# Minibinder design against a HIT domain-containing protein

The target was a HIT domain-containing protein.

Target sequence: MLANDLCVAFFDRSPVNPGHLLIIPKAHRRDWFAMTDVERQAMAALLEEGKALLAARFQPDGYNIGLNCGAAAGQTVFHCHCHLIPRYVGDMSDPRGGVRGVIPSRQRTAISQQAKAL

Starting binder sequence: SKKEKEFISKFESLIKKGAPVEDIFDLLMEIADDAKLAQAVKDYLKENGLLKKIGNAEDSEYIEAVFDLMLSN

Predicted starting complex, target first:
């Protein structure tokens, strides 16, 4: 477990990849937008410490960082948690897009379609 | 186990004396790296109606949410 004054980090029990970390504020905040500026700074600092720990222990080839804010975005636990997901070459056949794939069918064409809908 | 009984007793004591939710969170963080212990504590508190006695309804939801993050999401 990693911690600083305002945040803690621990390994996800259902990891996407080896070394998947969750970073949460100590105060109860529903999502990223409910956090204070100093809490967000503390989360960013713990992300750096988490990356260093993962680099030493797991040697990932890359990282995804993300939060789900609201049920429509897939949030199921309503205490803010930031995912730090280590990535490894070969962990999927085509990793291009990353977080653009949150709606898989829209990963490459979503911009023109969403522009029309807006 | 002896460790399970110790932490269950600590959580019960804080909950029964009406401790601030922050104190319950701090105690929960002491077991964050031990999934088996955290699950046993959560199960006991839930089965005995103690989770609902943590402060107000928002405090109870908060602590249960943190347990869920620690255990499986």
């Amino acid at each position: 477990m990693l911690a600083n004054d305002l945040c803690v980090a621990f390994f996800d029990r259902s990891p996407v990849n080896p070394g998947h970390l969750l970073i949460i504020p100590k105060a109860h905040r529903r999502d990223w937008f409910a956090m204070t500026d100093v809490e967000r700074q503390a989360m960013a600092a713990l992300l750096e410490e988490g990356k260093a720990l993962l680099a030493a222990r797991f040697q990932p080839d890359g990282y995804n960082i993300g939060l789900n804010c609201g049920a429509a975005a897939g949030q199921t636990v309503f205490h803010c948690h930031c995912h730090l997901i280590p990535r490894y070459v070969g962990d999927m056949s085509d990793p291009r897009g990353g977080v653009r794939g949150v709606i898989p069918s829209r990963q490459r064409t979503a911009i023109s379609q969403q522009a029309k809908a807006l | 186990s002896k460790k399970e009984k110790e932490f269950i007793s600590k959580f019960e004591s804080l909950i029964k004396k009406g401790a601030p939710v922050e104190d319950i969170f701090d105690l929960l963080m002491e077991i964050a790296d031990d999934a088996k212990l955290a699950q046993a504590v959560k199960d006991y508190l839930k089965e005995n109606g103690l989770l609902k006695k943590i402060g107000n309804a928002e405090d109870s939801e908060y602590i249960e949410a943190v347990f869920d993050l620690m255990l499986s999401n």

The structures described here were computed rather than measured, so every effect on binding is a prediction.

## Binder helix 4 and the surface around target Phe10

The first step combined F25V, L69Q and M70I. Binder Phe25 had rested against target Lys26, Leu69 against target Phe10, Val77, His79 and His81, and Met70 against target Phe10. The combination was predicted to be harmful, and the starting sequence remained the working design. The variant could not be placed on the target with confidence. Shrinking an aromatic side chain and putting a polar amide on a largely nonpolar patch were both plausible causes, but neither was tested alone.

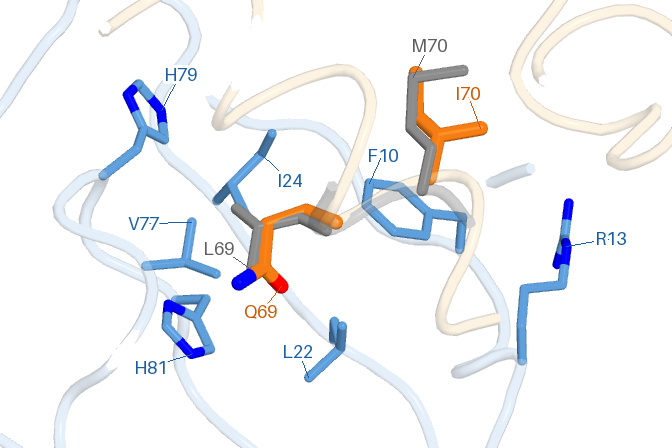
L69Q and M70I laid onto the earlier pose near target Phe10, Val77 and His79, with old side chains gray, new ones orange and target residues blue. The close-ups each come from a single predicted structure, whose polar contacts are dashed; a bond that most other predictions lack is treated as absent in the text.

Step 2 made L69I alone, at the binder leucine lying on target Phe10, Val77, His79 and His81. It was predicted to be harmless, with no advantage, and was not kept. Isoleucine preserved those contacts and also reached target Ile24. The patch seemed to accept either branching pattern in a hydrophobic side chain of this size.

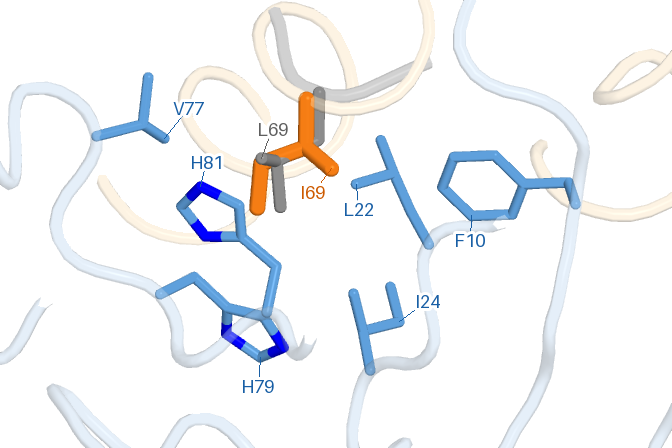
L69I among target Phe10, Ile24, Val77, His79 and His81.

Next came D33E with S72E. Binder Asp33 had lain against target Met1 and hydrogen-bonded to its backbone, while Ser72 only grazed target Asp12, Arg13 and Ser14. Predicted binding was essentially unchanged, and both were dropped. Glu33 merely brushed target Met1, Phe10 and Phe11, and Glu72 brushed Ser14. The Met1 hydrogen bond was apparently dispensable in this setting.

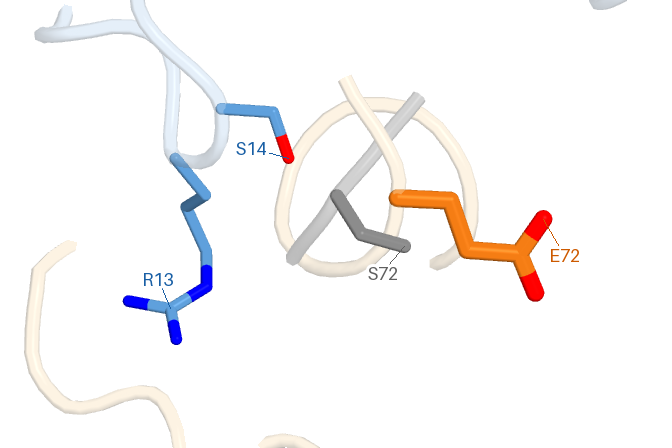
S72E beside target Arg13 and Ser14.

In step 4, L69Y put an aromatic ring in place of the binder leucine that covered target Phe10, Val77, His79 and His81. The result was a predicted loss, and leucine stayed. No reliable binding arrangement emerged. Since isoleucine had fitted, tyrosine was probably too long and rigid for the space, or its hydroxyl lacked a partner.

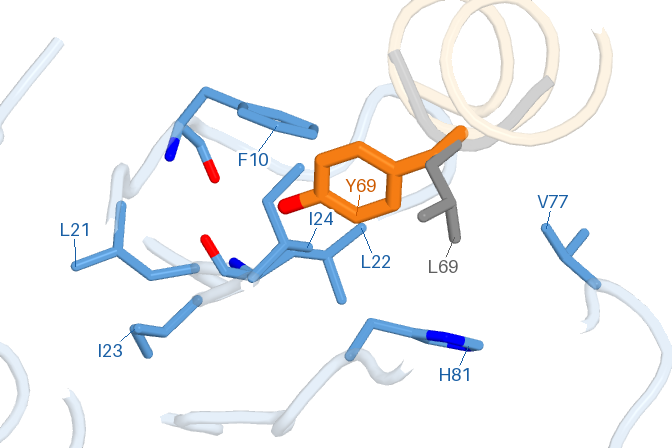
L69Y laid onto the earlier pose near target Phe10, Leu22, Ile24, Val77 and His81.

## The target loops at His28 and Arg13

Step 5 introduced Y62H. Binder Tyr62 had formed a hydrogen bond to the backbone of target Lys26 and leaned on target His28 and His79. This brought a large predicted gain, and the variant became the working design. His62 kept the backbone bond and the His28 contact, but touched target Ala27 instead of His79. The shorter ring may have let helix 4 settle more comfortably against this loop while still offering a hydrogen-bonding group.

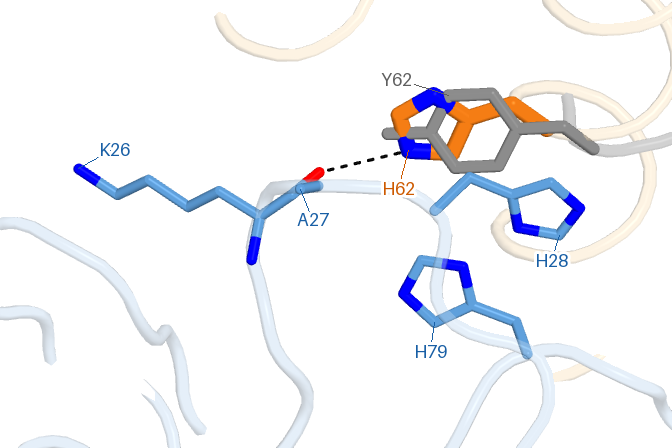
Y62H with target Lys26, Ala27, His28 and His79.

Step 6 paired A35H with L69I. Binder Ala35 had touched target Arg13, and Leu69 still occupied the patch formed by target Phe10, Val77, His79 and His81. The pair was predicted to be very helpful, and both were carried forward. His35 hydrogen-bonded to the backbone of target Phe11 and lay against Phe11 and Arg13, while Ile69 again added target Ile24. Nearby, binder Met29 and Asp33 came onto target Phe10, and Asp33 also bonded to the Phe11 backbone.

The neutral result for L69I in step 2 suggested a role for His35, whose ring could pair with a backbone polar group as a methyl could not. A35H was never tested alone, however, so the gain belonged to the pair.

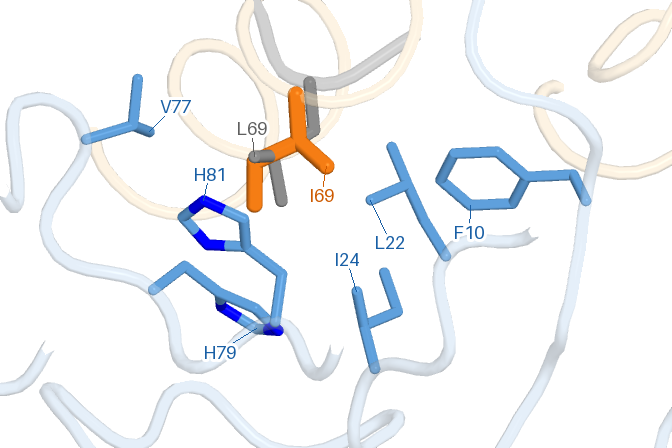
L69I against target Phe10, Ile24, Val77, His79 and His81.

A65D, in step 7, replaced a binder alanine that made only glancing contact with target His28, Val77 and His79. It was predicted to be harmless but no better, so the working design kept alanine. Asp65 hydrogen-bonded to target His28 and pressed against His28 and Val77. The new bond may only have repaid the cost of stripping water from a carboxylate.

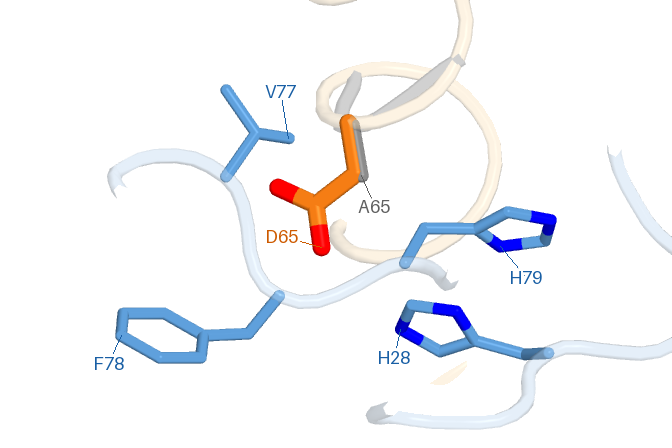
A65D near target His28, Val77 and His79.

Step 8 tried L71W, where the binder leucine had rested on target Arg13. A large predicted loss followed, and the substitution was discarded. Trp71 still touched Arg13, and binder Asp33 gained contact with target Met1, but the hydrogen bonds from binder Gln39 to target Arg13 and from binder Ser72 to target Asp12 disappeared. Tryptophan often stacks well on arginine, yet here its bulk probably disturbed the surrounding polar contacts.

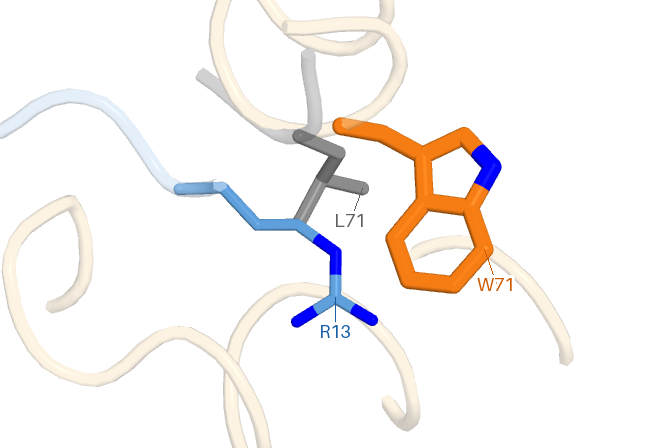
L71W next to target Arg13.

## Binder loop position 32, helix 1 and the middle of helix 4

In step 9, A32W enlarged a binder loop alanine that sat on target Phe10. This was predicted to be very harmful and was not adopted. Trp32 touched target Met1 as well as Phe10, and binder Met29 moved from Phe10 to Met1. Binder Phe25 lost target Ile24, and Asp33 lost its bond to the target Met1 backbone. The indole likely crowded a close-fitting junction and displaced its neighbors.

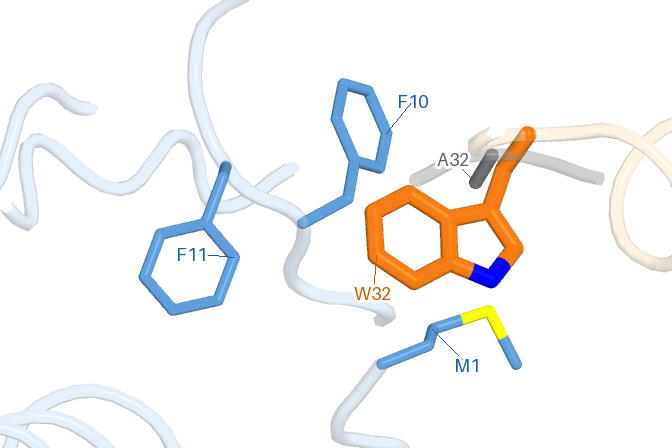
A32W beside target Met1, Phe10 and Phe11.

Step 10 made S9A in binder helix 1, where the serine had no lasting contact with the target. The prediction showed no real change, and serine was retained. Ala9 was equally uninvolved, so any benefit from alanine's preference for helices did not show at the interface.

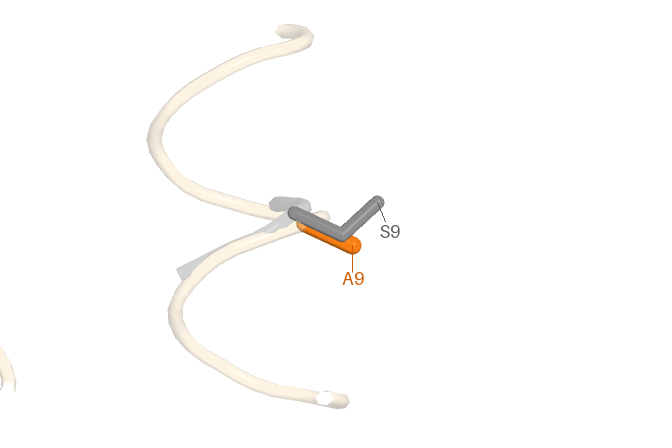
S9A, with no target residue close enough to be drawn.

Step 11 was H62Y, replacing the binder histidine that bonded to the backbone of target Lys26 and touched Ala27 and His28. The reversal produced a large predicted loss, so His62 stayed. Tyrosine kept the backbone bond and the His28 contact, and traded target Ala27 for His79. This mirrored step 5 in a newer background. Because both residues made the bond, the difference probably lay in the size and seating of the ring.

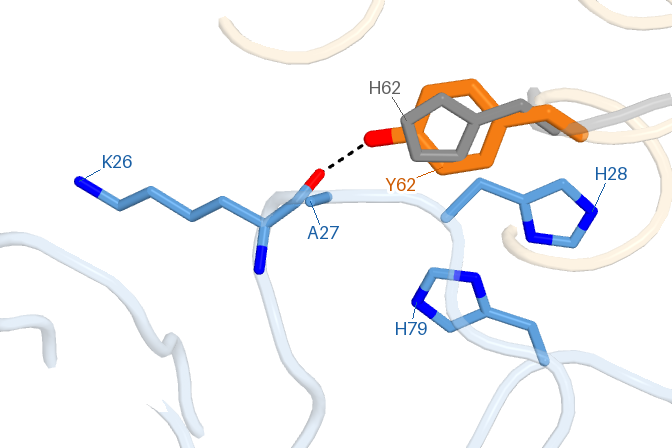
H62Y with target Lys26, Ala27, His28 and His79.

V66Q followed in step 12, at a binder valine that now rested on target Ile24. It was predicted to be strongly harmful and was set aside. The model gave no dependable placement for the binder. A longer, polar side chain would likely have been hard to bury against isoleucine, whose side chain offers an amide no hydrogen-bonding partner.

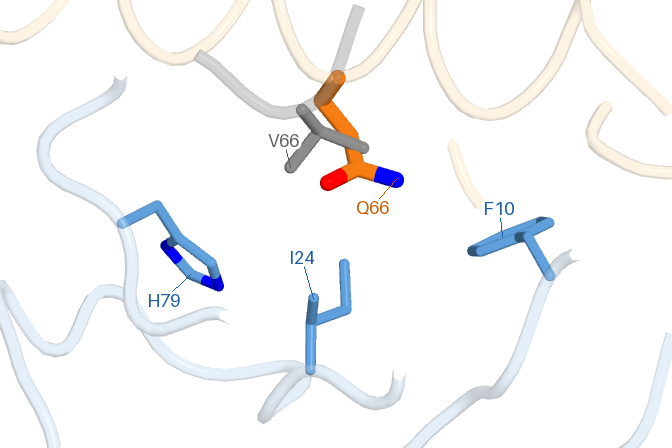
V66Q near target Phe10, Ile24 and His79.

Step 13 returned to the binder alanine on target Phe10 with A32V. This substitution was predicted to be harmless, without a gain, and alanine remained. Val32 touched target Met1 and Phe10, while binder Met29 and Asp33 both came off Phe10. Valine seemed to exchange its neighbors' contacts for its own. Read alongside tryptophan, it suggested room for modest growth only.

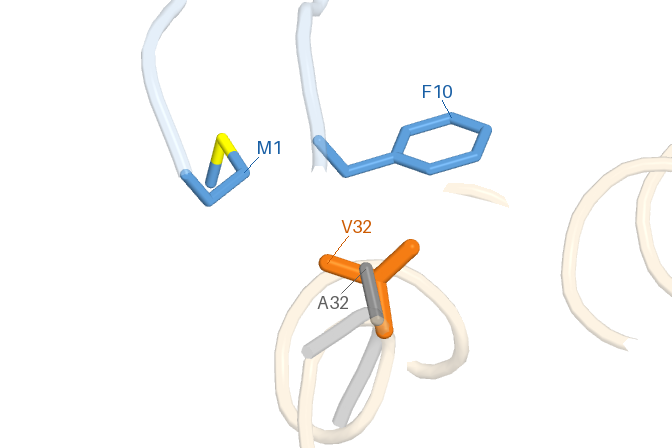
A32V beside target Met1 and Phe10.

## The rim of the interface and binder position 70

Step 14 combined K42Y, A65D and S72G. Binder Lys42 had no persistent target contact, Ala65 skimmed target His28, Val77 and His79, and Ser72 hydrogen-bonded to target Asp12. Together they gave a predicted gain, and all three entered the working design. Asp65 again bonded to target His28 and lay against His28 and Val77. Neither Tyr42 nor Gly72 held a target contact, but the backbone of binder Leu71 gained a hydrogen bond to target Arg13.

Glycine's flexibility may have let the end of helix 4 turn toward that arginine. Still, A65D alone had been neutral and the other two were never isolated, so no single substitution could take the credit.

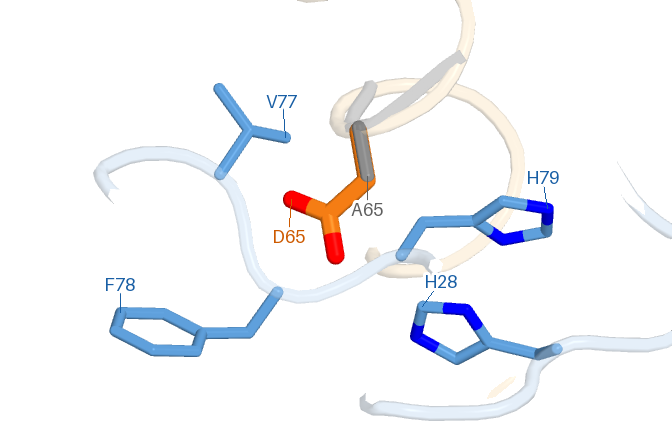
A65D against target His28, Val77 and His79.

S9A, A38V and M70I made up step 15. Binder Ser9 and Ala38 had no regular contact with the target, whereas Met70 lay on target Phe10. The set was predicted to be harmless but brought no improvement, and none of it was kept. Ala9 and Val38 stayed clear of the target, and Ile70 maintained the Phe10 contact. Either aliphatic side chain appeared able to cover that ring.

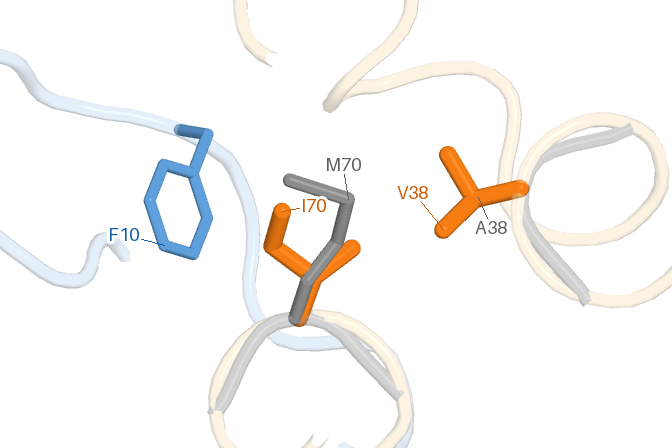
M70I and A38V, shown with target Phe10.

Step 16 brought together A32V, N56S and M70I. Binder Ala32 and Met70 had both touched target Phe10, and loop residue Asn56 had no stable target contact. The outcome was a large predicted loss, leaving the working design as it was. The binder shifted on the target. Ile70 stayed on Phe10, the Val32 backbone bonded to target Arg13, and Ser56 remained uninvolved. Binder Phe25 lost target Val8, Ile24 and Lys26. Binder Leu37 moved onto Phe10, while Tyr44 reached Val8 and bonded to the Lys26 backbone.

A32V and M70I had each been tolerated in earlier variants. They may have been incompatible on the same target ring, or N56S may have altered its loop, but the contacts did not settle the cause.

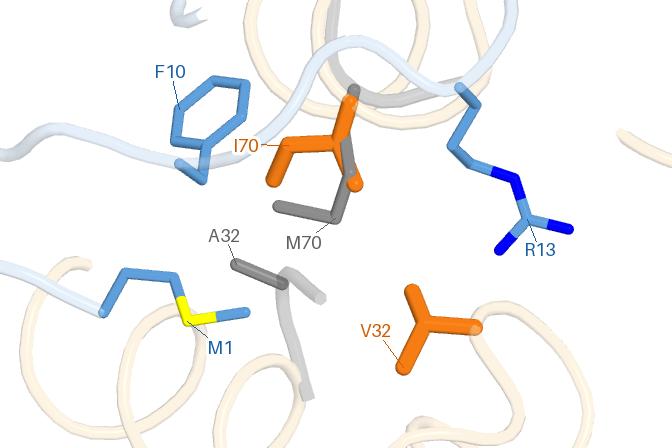
M70I and A32V near target Met1, Phe10 and Arg13.

## What the target wants from a binder

The best design came from step 14 and carried A35H, K42Y, Y62H, A65D, L69I and S72G. It showed a large predicted gain over the start, with a confidently modeled interface.

Final binder sequence: SKKEKEFISKFESLIKKGAPVEDIFDLLMEIADDHKLAQAVYDYLKENGLLKKIGNAEDSEHIEDVFDIMLGN

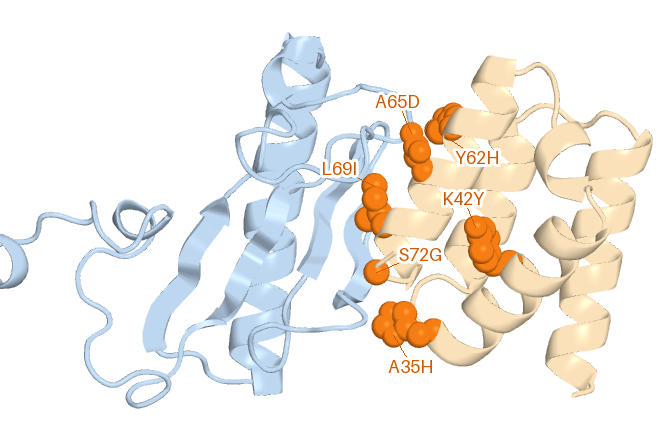
The final complex, with the target pale blue, the binder pale orange and side chains that differ from the start as orange spheres.

The predictions favored a close nonpolar cover over target Val8, Phe10, Ile24 and Val77. Binder Phe25, Met29, Ala32, Val66, Ile69 and Met70 supplied it. Position 69 accepted leucine or isoleucine, position 66 suited a compact hydrophobic residue, and position 32 suited alanine or, on its own, valine. Position 70 took methionine or, in one combination, isoleucine.

Around that center, the predictions favored compact polar groups that reached the target's backbone. Histidine at binder position 62, bonded to target Lys26, was the best-supported single choice. His35, adopted with Ile69, joined Asp33 in bonding to target Phe11. Binder Gln39 and the Leu71 backbone held target Arg13, while Asp65 paired with target His28, though it gave no predicted gain alone.

The predictions argued against tryptophan at binder positions 32 and 71, tyrosine at 62 and 69, and glutamine at 66. They also disfavored the combinations of F25V, L69Q and M70I and of A32V, N56S and M70I. Added contacts did not by themselves improve predicted binding, and the favored side chains were those that seemed to fit without displacing their neighbors.